# Mutating a minibinder against an NADPH-dependent FMN reductase-like protein

The target is an NADPH-dependent FMN reductase-like domain-containing protein.

Target sequence: MTAPKIIALAGSLRKDSFNQQLINEAARFALESGAEVEIIKLADLNIPLFNQDIEAQGTPADVQLLKEKLRAADGILLASPEYNGSITAALKNAIDWASRTEQGAVPAFRNKVVALFAASPGGLGGLRGLNHVRDILSGIGSLVLADQLAVPAVHTVLDENGLINNPNTAEQVSALAQQLVTVASKLS

Starting binder: SSSEEEEEAEKSAIIREIYRKQLEFIPEQIPFLLARAANGEDDDDDDDDDDDDGGAGSPARTARDVAFLMRQYANVERKLRAEEEAARRQ

Computed backbone of the complex, before any changes:
């Protein structure tokens, strides 16, 4: 049985992003569950704001790389920070580019299993942002797991190295990552 | 082949279960949204400053959030129904 391929991605560009730290930890748990895991940091990619004039001149190299990785994945671990009651501009832009499907290609998000995470220093974890990203991904054909995880007061459960230092949080992150690996394996 | 048909049926069952769990999950968010509006609690990463509905306040924002969830529910219901119909045709 072939290990499922999982992409771990956070919708943040900033240095020391809590959502990036959280998804890095989810990726570690998915790896421990037997998946092949790749972490994509959007900050490492040169993704211009989506523009059909740019696309017409040729898909940018890092956009093409992102598309290829997402198409090849069996599942996605996605951390989606909430800005202004919705998802980040960086995440929406990445989705807008990666969902562009040239003739004959497999759509990157169609039938892709997704587990959703959000983290914030605040108390409630960004419910509206999570609902928005769930709707966006479902609308373009992804199979978004009903279970999701919002991590409030995230600065108190991550250490200086970005590792989870709270046993309950670690268990919750591990359980959701394991669920994604299991479902992605069964569907691949 | 019989093995391929069995594998596809198993995948369809998993997909249907994902949709059924979503249909359970979406309504569960409504009481949480209503309680959040009553308590005034916000996420610190949340720049929620869209309460400029001309004095309508947080009830208008909550109503939009609930309407959004209801539309999501209807969409998932439609997807589950289509997947169930496809499964019956195997």
């Amino acid at each position: 049985m072939t290990a499922p391929k999982i992409i771990a991605l956070a919708g943040s560009l900033r240095k020391d992003s809590f959502n990036q730290q959280l998804i890095n930890e989810a990726a570690r748990f998915a790896l421990e569950s037997g998946a092949e895991v790749e972490i994509i940091k959007l900050a490492d990619l040169n993704i211009p704001l989506f523009n059909q004039d740019i696309e017409a001149q040729g898909t940018p190299a890092d956009v093409q790389l992102l598309k290829e990785k997402l198409r090849a994945a069996d599942g996605i671990l996605l951390a989606s920070p909430e800005y202004n009651g919705s998802i980040t501009a960086a995440l929406k832009n990445a989705i807008d580019w990666a969902s562009r499907t040239e003739q004959g290609a497999v759509p990157a998000f169609r039938n892709k299993v997704v587990a959703l995470f959000a983290a914030s220093p605040g108390g409630l974890g960004g419910l509206r942002g999570l609902n928005h990203v769930r709707d966006i991904l479902s609308g373009i054909g992804s199979l978004v797991l009903a279970d999701q995880l919002a991590v409030p007061a995230v600065h108190t459960v991550l250490d200086e190295n970005g590792l989870i230092n709270n046993p309950n949080t670690a268990e919750q992150v591990s359980a959701l990552a394991q669920q994604l690996v299991t479902v992605a394996s069964k569907l691949s | 082949s019989s093995s391929e048909e069995e594998e596809e049926a198993e995948k369809s069952a998993i997909i249907r279960e994902i949709y059924r769990k979503q249909l359970e999950f979406i309504p569960e968010q409504i009481p949480f949204l209503l309680a959040r509006a009553a308590n005034g609690e916000d996420d610190d990463d949340d720049d929620d400053d869209d309460d400029d509905d001309g004095g309508a306040g947080s009830p208008a924002r909550t109503a939009r959030d609930v309407a959004f969830l209801m539309r999501q529910y209807a969409n998932v219901e439609r997807k589950l129904r289509a997947e169930e119909e496809a499964a019956r045709r195997q």

Every structure and binding effect described here is computed, not measured.

## F32L+L69S

The starting binder is our first template, the design that mutations are made on and compared with. Its F32, in helix 1, rests against target L124 and L127, while L69, in helix 2, grazes target N131.

Shrinking both leaves predicted binding about the same. Neither new residue keeps a steady contact, so the old contacts appear dispensable here. The template stays.

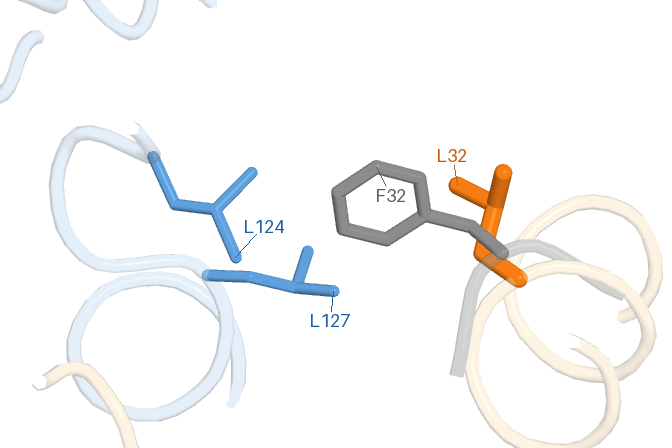
F32L beside target L124 and L127, with the old side chain gray, the new one orange and target residues blue. In every panel, a dashed line is a polar contact in that particular model; the text goes by what most predictions agree on, which may be fewer bonds.

## I18Y+E41D+D45Y+D48N

In helix 1, I18 lightly touches a hydrophobic target patch: L143, V144, L145, V183 and L187. In the binder's loop, E41 brushes target L124, D45 brushes target E82 and S120, and D48 has no stable partner.

This variant is expected to hurt greatly. It cannot be placed reliably on the target. Tyrosine may be too bulky at position 18, although the loop mutations could also contribute.

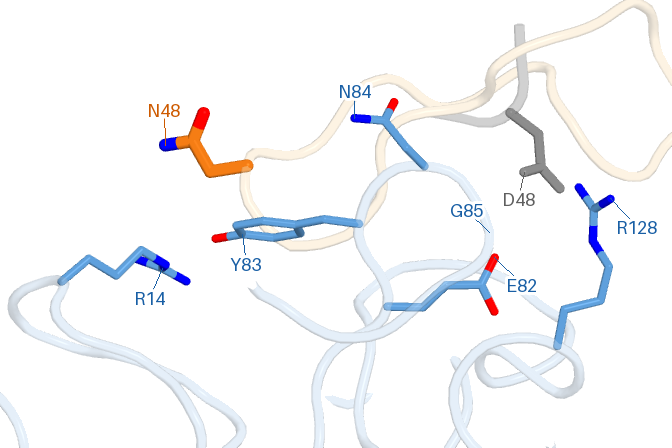
D48N, overlaid on the template's pose, near target R14, E82, Y83 and N84.

## E41H+D43S

Both mutations remove acids from the binder's loop, where E41 skims target L124 and D43 sits near the like-charged target E82.

The modelled interaction hardly changes. The charge pairing disappears and binder D44 gains a hydrogen bond to the backbone of target G123, but neither seems to count for much.

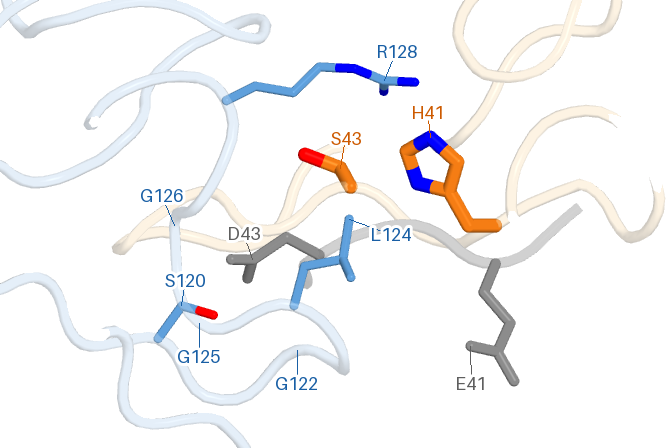
E41H+D43S near target S120, G122, L124 and G126.

## K11M+F32Y

In helix 1, K11 leans on target L187, and F32 on target L124 and L127.

Together, these mutations are predicted to weaken binding sharply. No dependable bound arrangement emerges, so contacts cannot tell us whether the lost charge, the added hydroxyl or their combination is responsible.

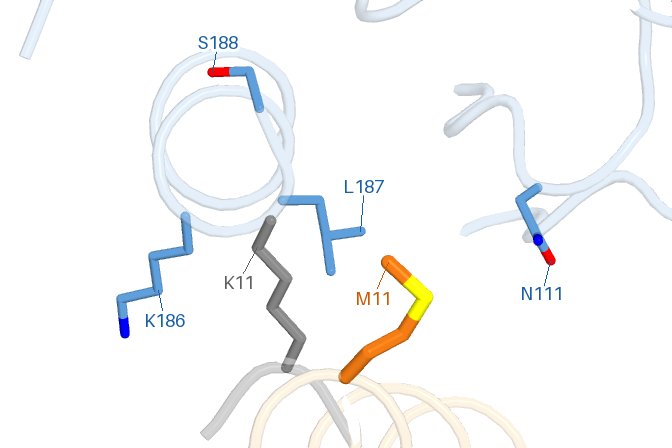
K11M with target N111, K186, L187 and S188.

## I18W+F68N

Binder I18 borders the target's hydrophobic patch around L143. F68, in helix 2, lies against target N131, H132 and D135.

The modelled interaction gets much weaker, and the binder's placement becomes uncertain. As with tyrosine, a large ring may crowd position 18, but losing the broad packing surface of F68 is also a plausible cause.

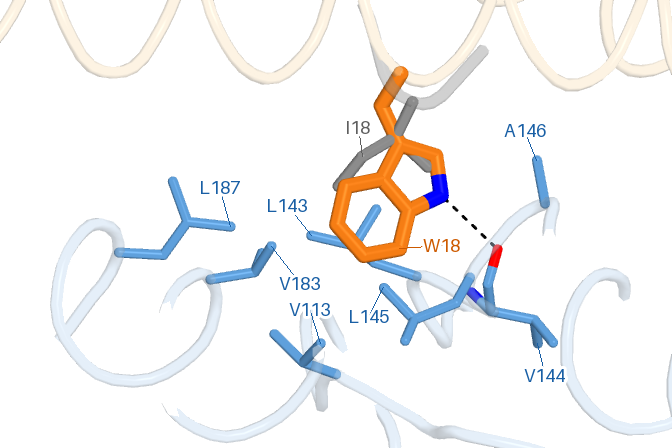
I18W among target L143, V144, L145, V183 and L187.

## L33F+R61K

Binder L33 just reaches target L127. R61, in helix 2, lies against target R128 despite their shared positive charge.

Predicted binding holds steady. F33 now packs against target L127, while K61 loses steady contact. Gains and losses may cancel, or both may be minor.

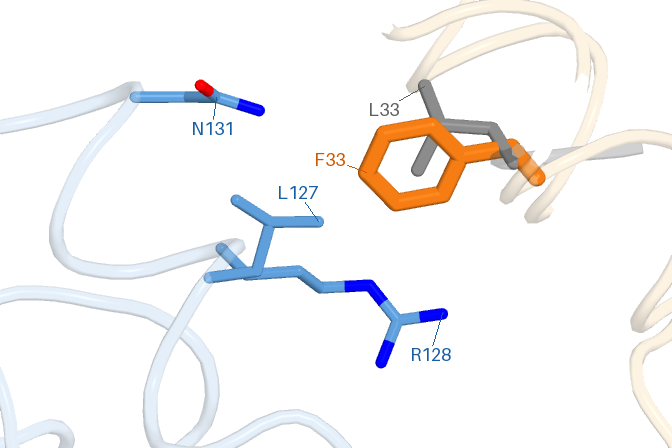
L33F beside target L127, R128 and N131.

## D43E+D44E

Two acidic side chains in the binder's loop each grow by a carbon. D43 lies near target E82, and D44 has no lasting contact.

The variant is expected neither to help nor to hurt. E43 reaches target L124 and hydrogen-bonds to the backbone of target G126, yet remains near the negative E82. Extra contacts from a presumably flexible loop may be worth little.

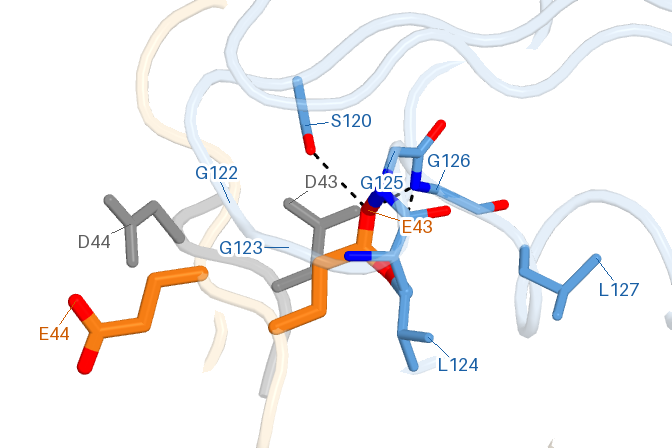
D43E+D44E alongside target S120 and G122 through L127.

## Q22M+D47G

Q22, in helix 1, hydrogen-bonds to the backbone of target V144 and touches target A146. Binder D47 has no regular partner.

A large loss of binding is predicted. M22 still touches target A146, but methionine lacks glutamine's amide, and the hydrogen bond is gone. That is the likeliest cause, though G47, which grazes target Y83 and N84, may also loosen the loop.

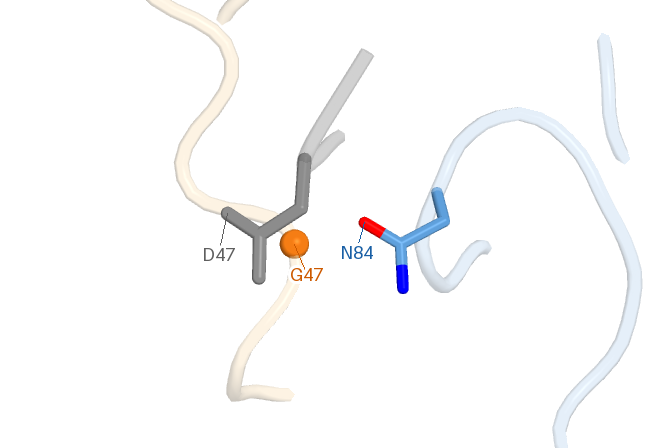
D47G near target N84.

## I14V+D43K

Binder I14 nestles against target K186 and L187, and binder D43 is the acid near target E82.

There is essentially no change in the modelled interaction. The smaller V14 keeps the same partners, and K43 forms no salt bridge. Repulsion at position 43 therefore looks unimportant. The starting binder remains the template.

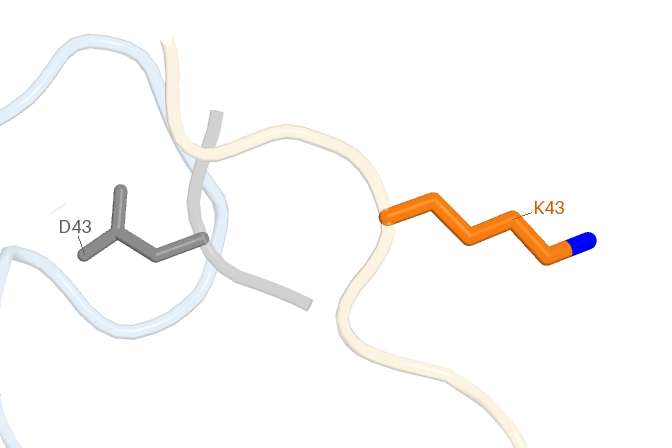
D43K, with the old binder overlaid on the new pose and no target residue near enough to draw.

## E10R+F25H

In helix 1, E10 makes no steady contact, while F25 rests on target R134 and Q148.

This pair is predicted to strengthen binding, and the variant becomes the template. R10 hydrogen-bonds to the backbone of target K186. H25 bonds to the backbone of target A146 and packs against A146 and D147, while binder Q29 now engages target L127 and N131. Both new side chains can donate hydrogen bonds, which probably suits exposed target backbone, but their contributions cannot be separated.

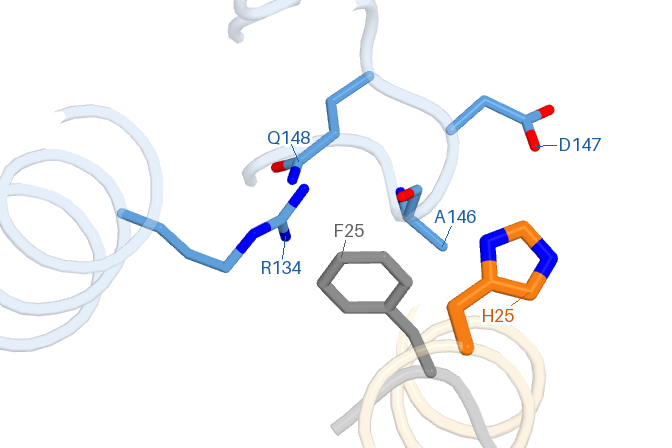
F25H with target R134, A146, D147 and Q148.

## K21G+D48S+A56Y+L69V

Binder K21 and L69 lightly touch target A146 and N131, respectively. D48 and A56, in the binder's loop, have no firm contacts.

The modelled interaction gets far weaker, so the template stays. The new residues make glancing contacts at most, while binder H25, Q29 and F32 each lose some packing. Glycine favors helices poorly, so G21 may unsettle helix 1, though the other mutations cannot be cleared.

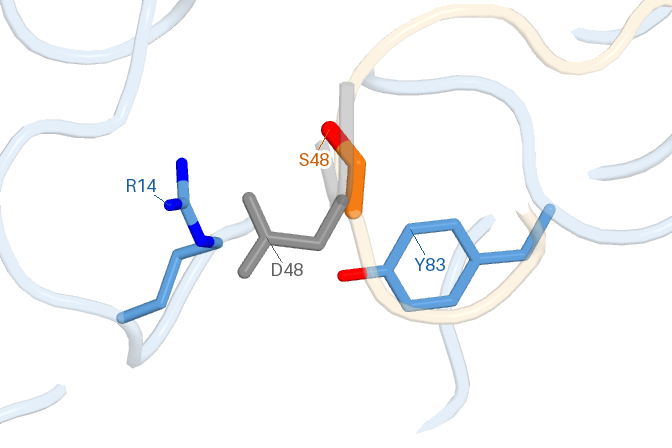
D48S near target R14 and Y83.

## K21T+R36Y+D52A+Q72S

In helix 1, K21 grazes target A146 and R36 rests on target L124. Binder D52 has no steady partner. Q72, in helix 2, hydrogen-bonds to the backbone of target N131 and touches target D135.

The combination is expected to help and is carried forward as the template. T21 settles against target A146, Y36 covers target G123 and L124, and binder Q22 adds a hydrogen bond to target R134. A flat ring plausibly suits this glycine-rich target loop. Collectively, the gains seem to outweigh the bond lost with Q72.

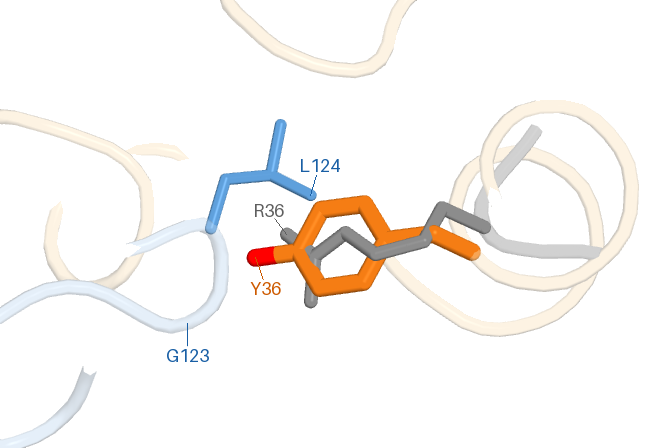
R36Y beside target G123 and L124.

## H25F+L34I+Y36R+A56E

Two of these mutations restore starting residues. Binder H25 contacts target A146 and D147, and Y36 contacts target G123 and L124. Binder L34 has no stable contact, and A56 brushes target R128.

Binding is predicted to weaken, and the variant is set aside. R36 brings positive charge near target R128, and binder T21 and Q29 lose their hold. The reversions are the likely cause, and a new salt bridge from binder D48 to target R14 does not make up the loss.

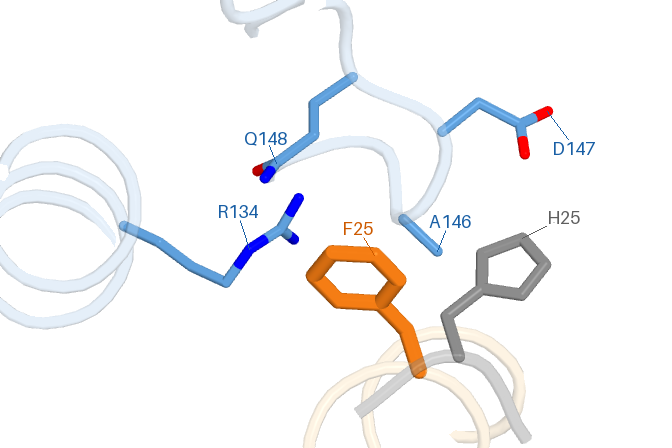
H25F with target R134, A146, D147 and Q148.

## T21L+F32Y+D48L+A56R

In the template, T21 meets target A146, F32 meets target L124 and L127, D48 rests on target P81, and A56 skims target R128.

Predicted binding is roughly unchanged, so the template is kept. The binder shifts, with Y32 hydrogen-bonding to the backbone of target G123 and the backbone of R56 to target R128. Looser packing at binder positions 21 and 48 may offset these bonds. F32Y is tolerated here, suggesting that the K11M+F32Y result reflects K11M or the different context.

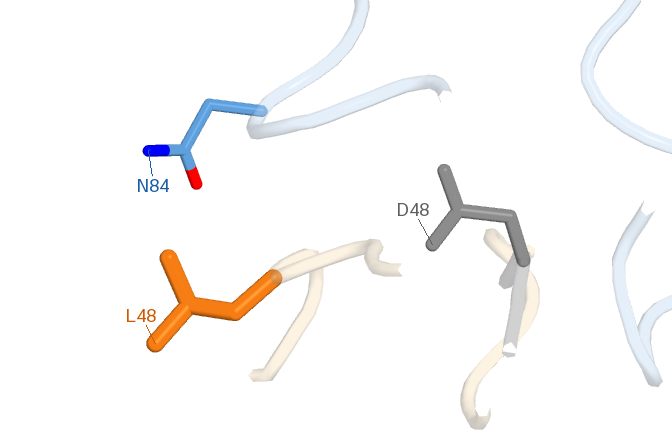
D48L near target N84, with the old binder overlaid on the new pose.

## S58P+V76M

Neither S58, in the binder's loop, nor V76, in helix 2, consistently touches the target.

These mutations are expected to hurt and are not kept. M76 only grazes target S138, the binder shifts, and T21 loses its packing against target A146. A stiffer loop or a longer side chain might displace the binder, but the contacts do not settle the cause.

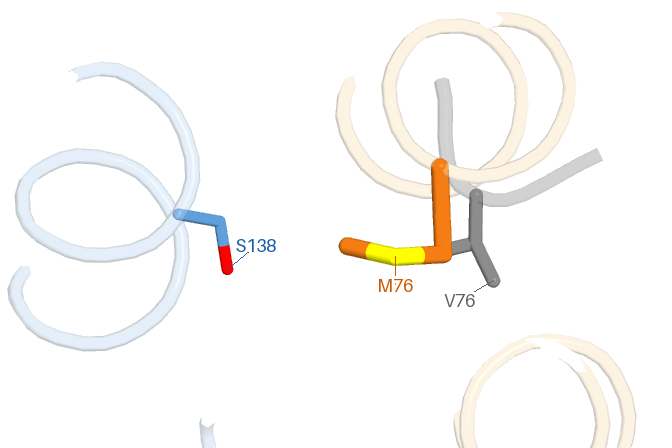
V76M beside target S138.

## What this target wants from a binder

The best design by prediction is the last template, carrying E10R+K21T+F25H+R36Y+D52A+Q72S, and its interface is modelled with confidence.

Final binder: SSSEEEEEARKSAIIREIYRTQLEHIPEQIPFLLAYAANGEDDDDDDDDDDADGGAGSPARTARDVAFLMRSYANVERKLRAEEEAARRQ

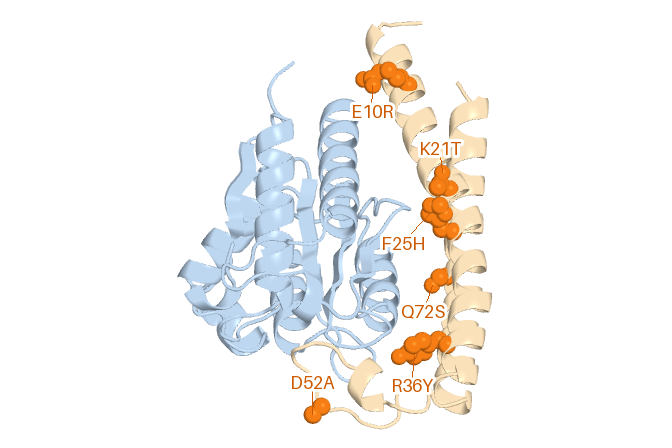
The final complex, with the target pale blue, the binder pale orange and side chains that differ from the start as orange spheres.

The predictions favor an interface carried mainly by helix 1. Binder I14, I15, I18 and Y19 supply hydrophobic surface for the target patch around L143 and L187, with valine tolerated at 14. Beside them, the long R10 and K11 reach target backbone.

Further along, they favor small or polar binder residues: T21 and H25 against target A146, and glutamine amides at 22, for target V144 and R134, and at 29, for target N131. An aromatic Y36 suits target G123 and L124, while binder positions 32 and 33 allow some variation. Helix 2 adds the F68 ring against target N131, H132 and D135, and K79 at target S138.

The predictions argue against large rings at binder position 18, glycine at 21, restoring F25 and R36, and replacing K11, Q22 or F68. Adjusting loop charge around position 43 offers little. Because every variant combines mutations, each of these single-position preferences remains an inference.